Scientist: The target is a DUF6876 domain-containing protein from Acetobacteraceae: MTPEELQNALAGLTGSDTLIRHGLTRRVLMTRGVVFLAERAQAHWLTDLIVSHQADPRVRSEPFQVWTLAVDERTRSAVATMTNGNSETPLTTQEIPCTDFPLPAITLWLMQEANTWVMLLPSEY

The starting binder is this nanobody: EVQLVESGGGVVQPGGSLRLSCAASGFTSSISLMYWYRQAAGIERELIASIFLTGSTKYADSVKGRFTISRDNSENTMYLQMNSLRAEDTGLYYCVKDRKRPRRGGPVEVYEHWGQGTLVTVSS

Folding the sequences together gives this model.
């Protein structure tokens, strides 16, 4: 799938009636759009990255998390950042030395609902 | 544009039942919180029931055991089944949907969408 085809497909994912458990933890559910992204962009590493950061109490304590991946097209390095949605100041960052992620950026949300977490695309909200 | 349209209100005797519906339009299904509020004359709006995409629910003590919130994601519709109605349940019932939107270069925009309400009157 080309980057343009992927971008167009993601824009069409505006809702989800299905939630799929993340493989690393039963407490995290993913929308159809997140699963599509992970499969088509070979980005299961990104969903894993987000889940792994929940081991940090400062991250886990935020019931609404905005995760942004930004790819430097020149160097093919990337930075994942997390905010609580109230400020542009990151609460945590992770550098990725090299990635073939096909888009220059993507945003995922992680939202707490009682004892579970839901990972979704903003367009699905 | 998101629109919420309540229906199913009416006049019912004490002990009776009503089923309220809230149809969401202007977008597909959403995993955001959906709520029922009610407002009696001269009283602040009261949050009475919440439903999450996961199916988890939460109720005010005043309605627990008598009211049941549910959601049909295929129809983009939320319901409130009201049983054992009492005079104090009389009021205007609103459905509410939580909304968050990303903003270019800024914090996420947060606000709620409210319907216009459906009137429930419990009287003999």
């Amino acid at each position: 799938m080309t980057p343009e085809e992927l971008q167009n497909a993601l824009a069409g994912l505006t809702g989800s009636d299905t939630l799929i458990r993340h493989g690393l933890t039963r407490r995290v559910l993913m929308t159809r759009g997140v699963v599509f992204l992970a499969e088509r962009a070979q980005a299961h590493w990104l969903t894993d990255l987000i889940v792994s950061h929940q081991a940090d109490p400062r991250v886990r304590s935020e019931p609404f998390q905005v995760w942004t991946l930004a790819v430097d097209e020149r160097t093919r390095s990337a930075v994942a950042t997390m905010t609580n949605g109230n400020s542009e100041t990151p609460l945590t960052t992770q550098e990725i030395p090299c990635t073939d992620f096909p888009l220059p950026a993507i945003t995922l949300w992680l939202m707490q609902e009682a004892n579970t977490w839901v990972m979704l695309l903003p367009s699905e909200y | 544009e998101v629109q919420l349209v309540e229906s199913g209100g009416g006049v019912v005797q004490p002990g009776g039942s009503l089923r309220l519906s809230c149809a969401a339009s202007g977008f597909t299904s959403s995993i955001s919180l959906m709520y029922w509020y009610r407002q009696a004359a001269g009283i602040e709006r009261e949050l009475i029931a919440s439903i999450f995409l996961t199916g988890s629910t939460k109720y005010a003590d005043s309605v627990k055991g008598r009211f049941t919130i549910s959601r049909d994601n295929s129809e983009n519709t939320m319901y409130l089944q009201m049983n054992s109605l009492r005079a104090e349940d009389t009021g205007l019932y609103y459905c509410v949907k939580d909304r968050k939107r990303p903003r270019r270069g800024g914090p996420v925009e947060v606000y709620e969408h409210w319907g216009q309400g459906t009137l429930v009157t419990v009287s003999s």

Where do they meet?

Colleague: With each chain numbered sequentially, the binder's CDR1 loop rests Ile31 on target Leu120, while CDR2 brings Phe52 and Thr54 to target Glu113. In CDR3, Lys100, Pro102 and Val108 share an aromatic patch of target Phe64, Trp109 and Tyr125. All structures and binding outcomes here are computer predictions, not measurements.

Scientist: What comes of the replacements S32N in CDR1 and R104P in CDR3?

Colleague: The design ranks better and becomes the parent sequence. Binder Ser32 grazes target Tyr125, whereas Asn32 grazes target Ser16, and position 104 has no lasting contact either way. Elsewhere, binder Leu53 gains packing against target Val118. The benefit may be indirect, and neither replacement can be credited alone.

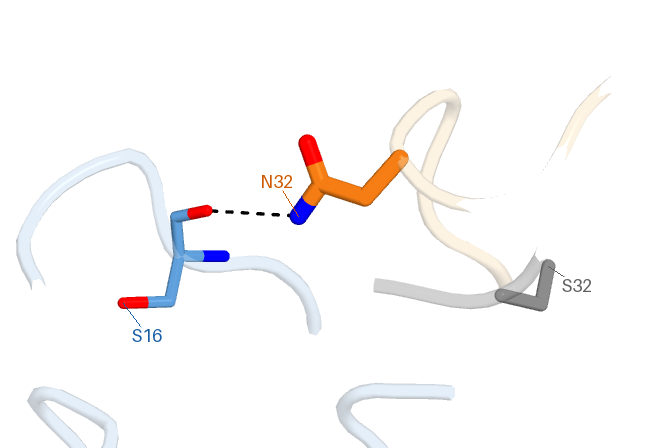
S32N is shown near target Ser16, with the old side chain gray, the new one orange and the target blue. Throughout, dashed lines are the polar contacts of just the one model drawn; the discussion ignores those that don't recur across predictions.

Scientist: What about S29T in CDR1 with L53R in CDR2?

Colleague: Predicted binding is far weaker, with no reliable placement on the target. In the parent sequence, Ser29 only skims target Thr14 and Tyr125, but Leu53 lies against target Glu113 and Val118 and hydrogen-bonds to Glu113 through its backbone. A long, charged arginine may fit poorly beside Val118, despite the nearby acid.

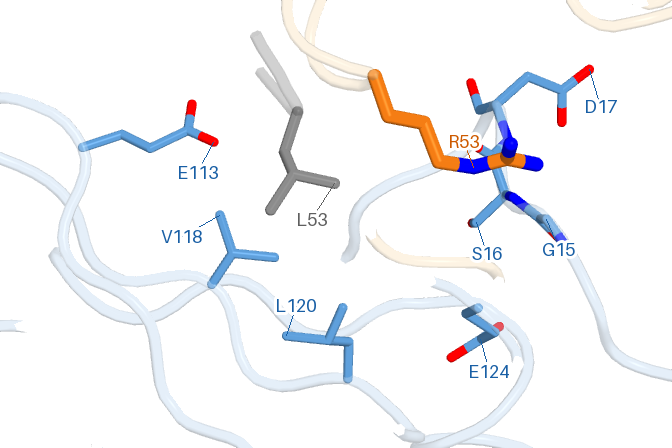
L53R is shown with target residues including Glu113, Val118 and Leu120.

Scientist: And S30D in CDR1 with K97F in CDR3?

Colleague: That ranks far worse. Binder Ser30 sits lightly against target residues that include Glu124, which could repel an aspartate. Binder Lys97 hydrogen-bonds to the backbone of target Tyr125, something a phenylalanine side chain cannot do. Both explanations are inferences, since the variant has no dependable bound structure.

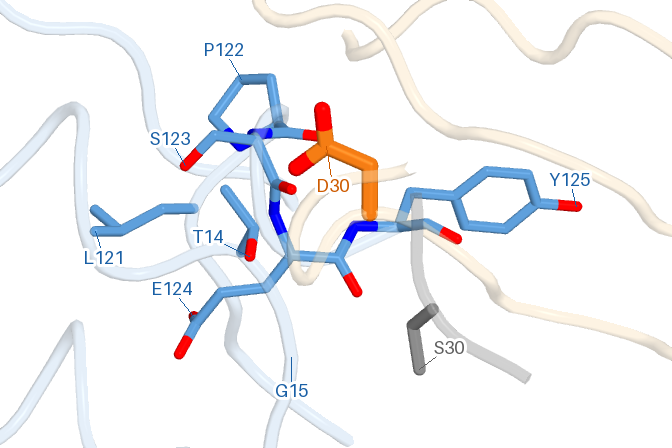
S30D appears with target residues including Thr14, Gly15, Glu124 and Tyr125.

Scientist: How does S56Y in CDR2 fare with V108H in CDR3?

Colleague: The pair is predicted to destabilize the complex greatly, leaving its geometry uncertain. Binder Ser56 just reaches target Glu113. Binder Val108 nestles against target Phe64 and Gly85 and shares a backbone hydrogen bond with Gly85. A larger, more polar histidine could disturb that close fit, though the tyrosine's bulk may also matter.

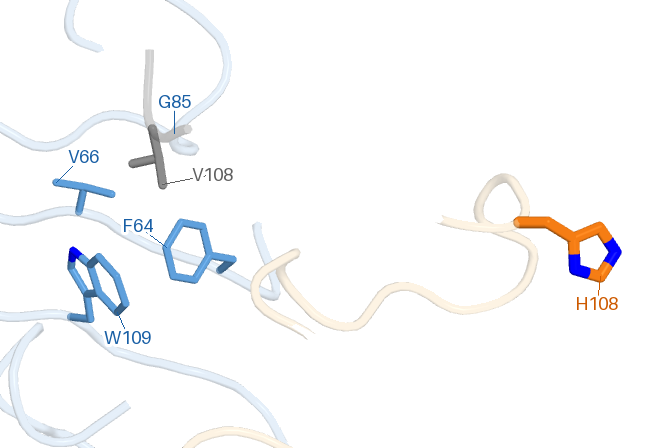
V108H is drawn with target Phe64, Val66, Gly85 and Trp109.

Scientist: Suppose the replacements are L53I and K100Q.

Colleague: The design is predicted to bind far worse and finds no convincing position. Isoleucine branches closer to the backbone than leucine, which may spoil the fit against target Val118. Binder Lys100 lies along target Phe64, Trp109 and Tyr125. Aromatic faces attract positive charge, so the shorter, neutral glutamine may give up both reach and attraction.

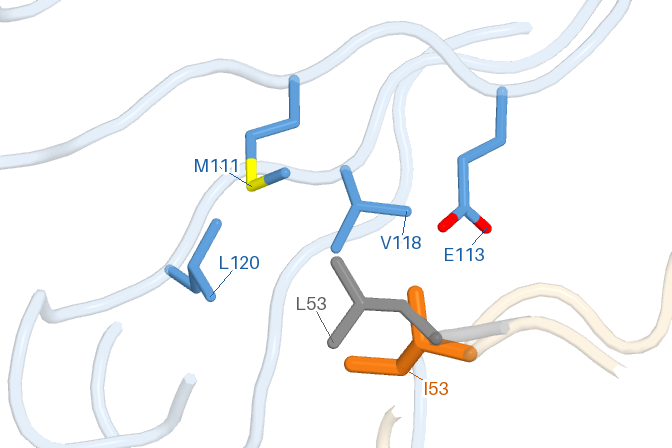
L53I is shown beside target Met111, Glu113, Val118 and Leu120.

Scientist: What happens with K97E and K100L, both in CDR3?

Colleague: Predicted binding is much weaker, and the new contacts cannot be assigned. Glutamate cannot stand in for binder Lys97 as a hydrogen-bond donor to the backbone of target Tyr125. Leucine at binder position 100 offers the aromatic patch hydrocarbon but no charge. Losing positive charge near the target's C-terminus is a plausible cost of both.

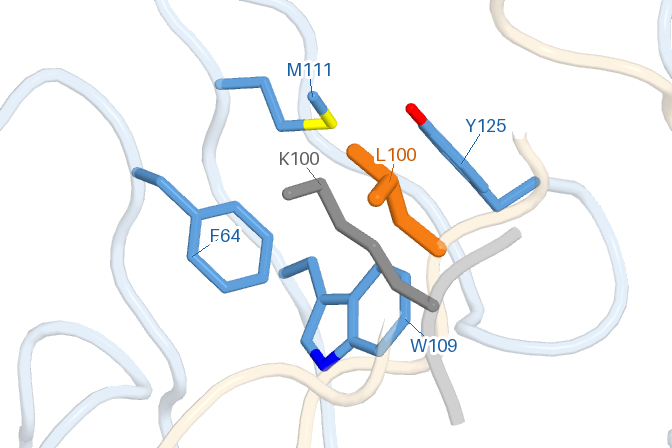
K100L appears among target Phe64, Trp109, Met111 and Tyr125.

Scientist: And S56A in CDR2 with G106N in CDR3?

Colleague: It ranks far worse, with no settled binding arrangement. Binder Ser56 and Gly106 only brush target Glu113 and Glu88, respectively, so the contacts don't explain the drop. Glycine may allow a loop shape that other residues adopt less easily.

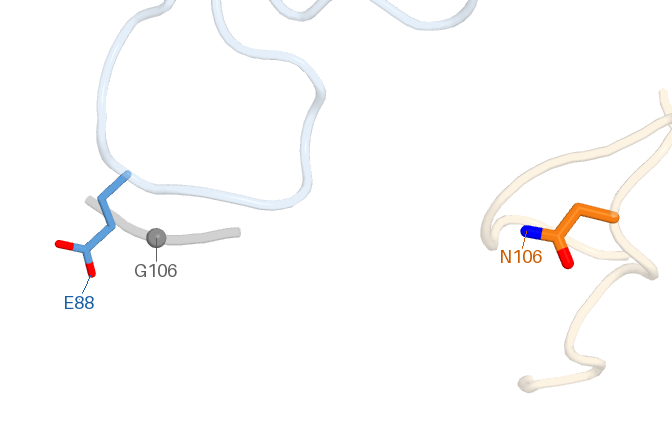
G106N is shown near target Glu88.

Scientist: How about L33M in CDR1 with D98V in CDR3?

Colleague: That design is predicted to bind worse, and its placement is doubtful. Both original residues meet target Tyr125, Leu33 by packing and Asp98 only faintly. A longer, flexible methionine may fit the ring less well, or valine may remove a useful polar group beside it.

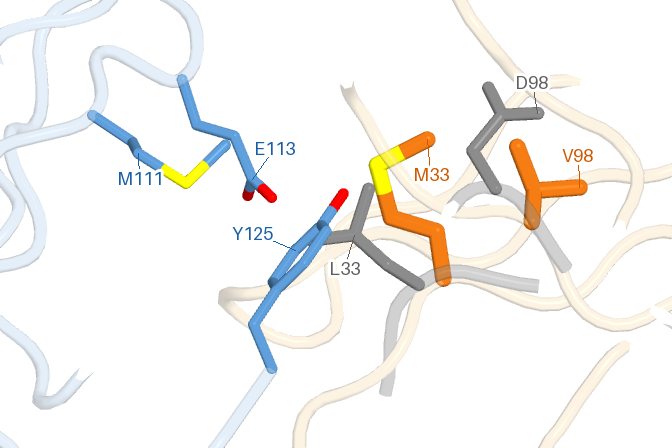
L33M and D98V are drawn with target Met111, Glu113 and Tyr125.

Scientist: What do S30A and L33R do within CDR1?

Colleague: They are predicted to destabilize the complex, and no trustworthy structure emerges. Alanine removes the hydroxyl of binder Ser30, which has only glancing contacts. Arginine puts a long, charged side chain where binder Leu33 meets target Tyr125, possibly crowding it.

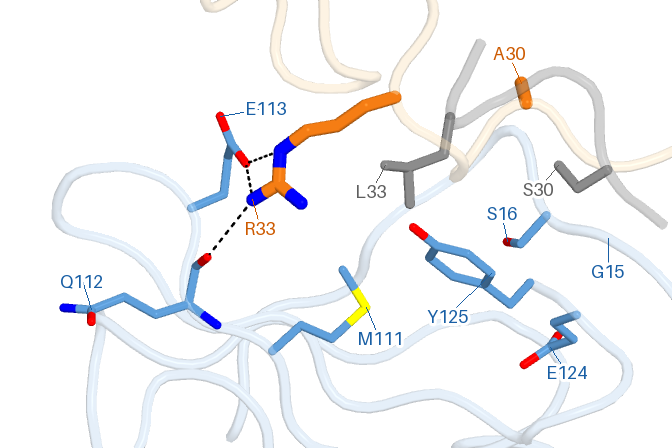
L33R and S30A appear with target residues including Ser16, Glu113 and Tyr125.

Scientist: And L33T in CDR1 with P107S in CDR3?

Colleague: Predicted binding is stronger, and both join S32N and R104P in the parent sequence. Binder Thr33 keeps the packing against target Tyr125 and adds a hydrogen bond to it. Binder Asp98 also gains a hydrogen bond to that tyrosine, while binder Lys97 loses its bond to the tyrosine's backbone. Binder Ser107 rests on target Ser87, whereas proline meets target Asn86 and Glu88. A small polar partner seems to suit Tyr125, but the two replacements aren't separated.

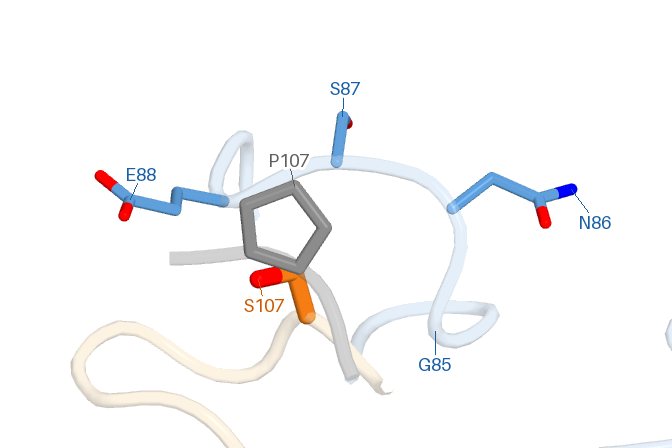
P107S is shown along target Gly85, Asn86, Ser87 and Glu88.

Scientist: From that parent sequence, what about N32S with L53P?

Colleague: The design ranks far worse and lacks a credible bound arrangement. Binder Asn32 has only a slight contact with target Tyr125. Binder Leu53 now covers target Val118, Leu120 and Tyr125, and its backbone still bonds to target Glu113. Proline has less reach and no backbone NH, so it could undo both roles.

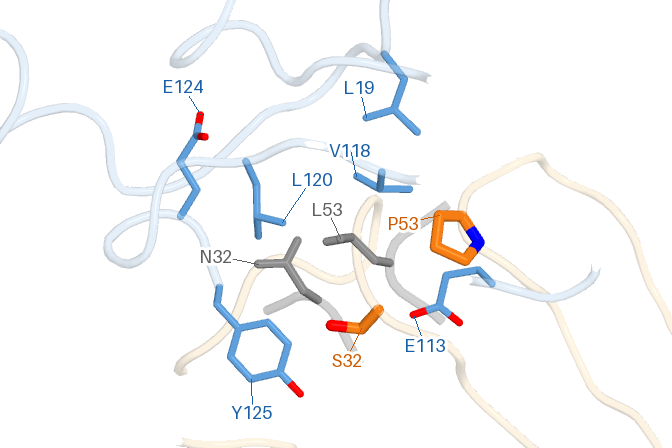
L53P and N32S are drawn with target residues including Glu113, Val118, Leu120 and Tyr125.

Scientist: How do two aspartates fare, S30D and G106D?

Colleague: Predicted binding is far weaker, with the variant's position unresolved. In the parent sequence, Ser30 skims target Gly15 and Ser16, and the Gly106 backbone hydrogen-bonds to target Thr83. Aspartate might distort that stretch of CDR3, and added negative charge may be unwelcome at a site with several acidic residues.

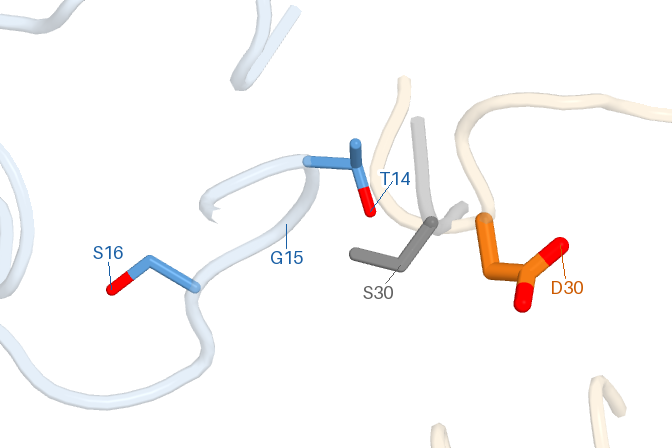
S30D is shown beside target Thr14, Gly15 and Ser16.

Scientist: What about K100R with V108P in CDR3?

Colleague: Together they are predicted to destabilize the complex severely, leaving no reliable contacts to read. Arginine retains the charge that binder Lys100 brings to the aromatic patch. Proline, however, constrains the backbone where binder Val108 bonds to target Gly85, and may alter its packing against target Phe64 and Trp109. That makes proline the likelier cause, though this pair cannot settle it.

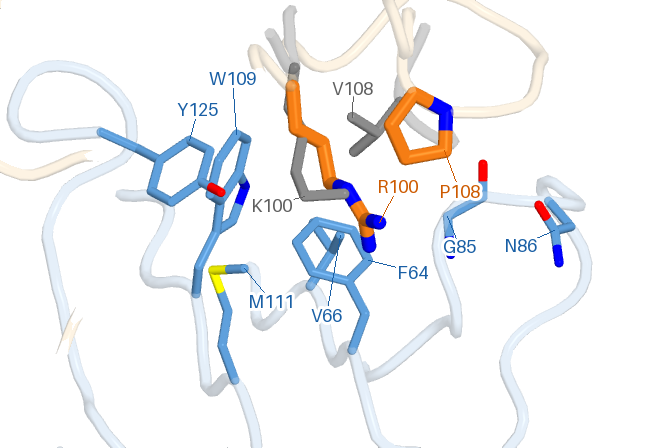
K100R and V108P appear with target residues including Phe64, Gly85, Trp109 and Tyr125.

Scientist: And K100R with P104E in the same loop?

Colleague: This design is predicted to bind better and becomes the parent sequence. Binder Arg100 keeps lysine's contacts with target Phe64, Trp109 and Tyr125 and also reaches target Met111. Its broad, flat, charged end plausibly suits those rings. Binder position 104 merely grazes target Glu88 as either proline or glutamate, though it could still contribute. The result also points toward V108P as the problem in the previous design.

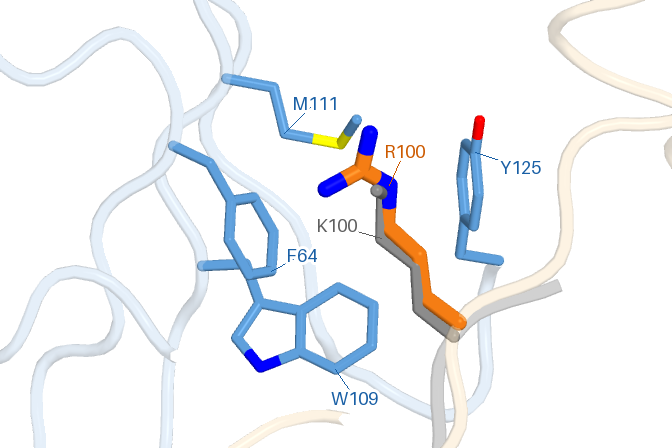
K100R is shown among target Phe64, Trp109, Met111 and Tyr125.

Scientist: What comes of F52R and L53D in CDR2?

Colleague: The design ranks far worse, with no clear way of docking. Binder Phe52 leans on target Glu113, and binder Leu53 on target Val118 and Tyr125. Arginine could in principle pair with Glu113, but it sacrifices the ring's packing, while aspartate would put a charge against a nonpolar surface and next to that same acid.

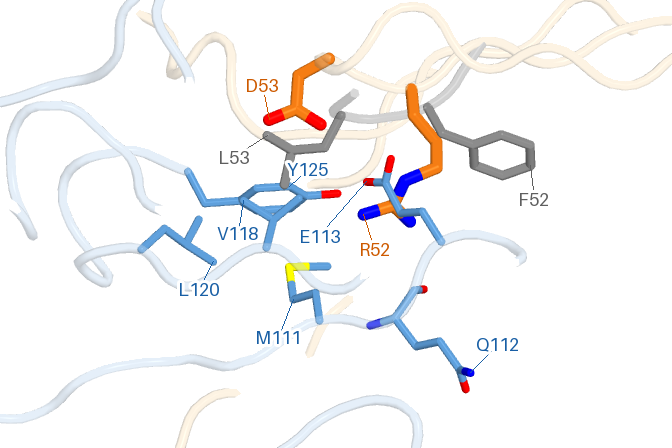
L53D and F52R are drawn with target residues including Glu113, Val118 and Tyr125.

Scientist: Which design ranks best overall?

Colleague: The one carrying S32N, L33T, K100R, R104E and P107S relative to the start. Its predicted binding is far stronger than the starting nanobody's, and its interface is modelled with moderate confidence. Its sequence is: EVQLVESGGGVVQPGGSLRLSCAASGFTSSINTMYWYRQAAGIERELIASIFLTGSTKYADSVKGRFTISRDNSENTMYLQMNSLRAEDTGLYYCVKDRRRPREGGSVEVYEHWGQGTLVTVSS

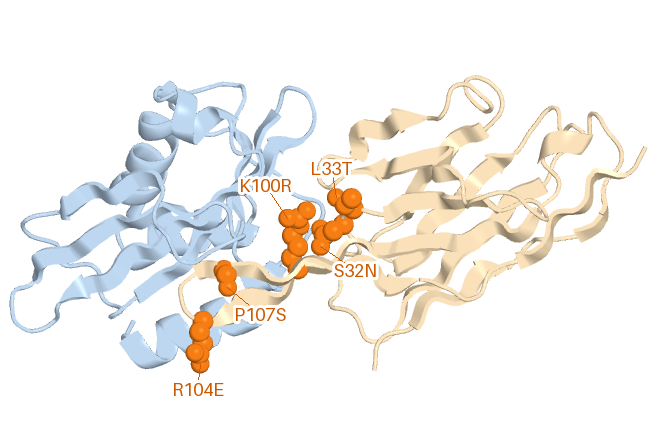
The whole final complex shows the target in pale blue, the binder in pale orange and side chains that differ from the start as orange spheres.

Scientist: So what does this target want from a binder?

Colleague: The predictions favor a long, positive side chain at binder position 100, arginine in the best design, against target Phe64, Trp109, Met111 and Tyr125. Binder Pro102 and Val108 add compact nonpolar packing on that patch, with the Val108 backbone bonded to target Gly85. At the target's C-terminus they favor small polar partners: binder Thr33 and Asp98 hydrogen-bond to Tyr125, and binder Asn32 to the backbone of target Glu124. In CDR2, Phe52, Leu53 and Thr54 surround target Glu113 with packing and hydrogen bonds, while the leucine also covers target Val118. The binder's framework Asn73 adds a hydrogen bond to target Asp17.

The predictions disfavor designs that replace binder Leu53, Lys97, Gly106 or Val108, neutralize position 100, lengthen position 33 or put aspartate at position 30. Because every replacement comes paired with another, each of these single-position preferences remains an inference.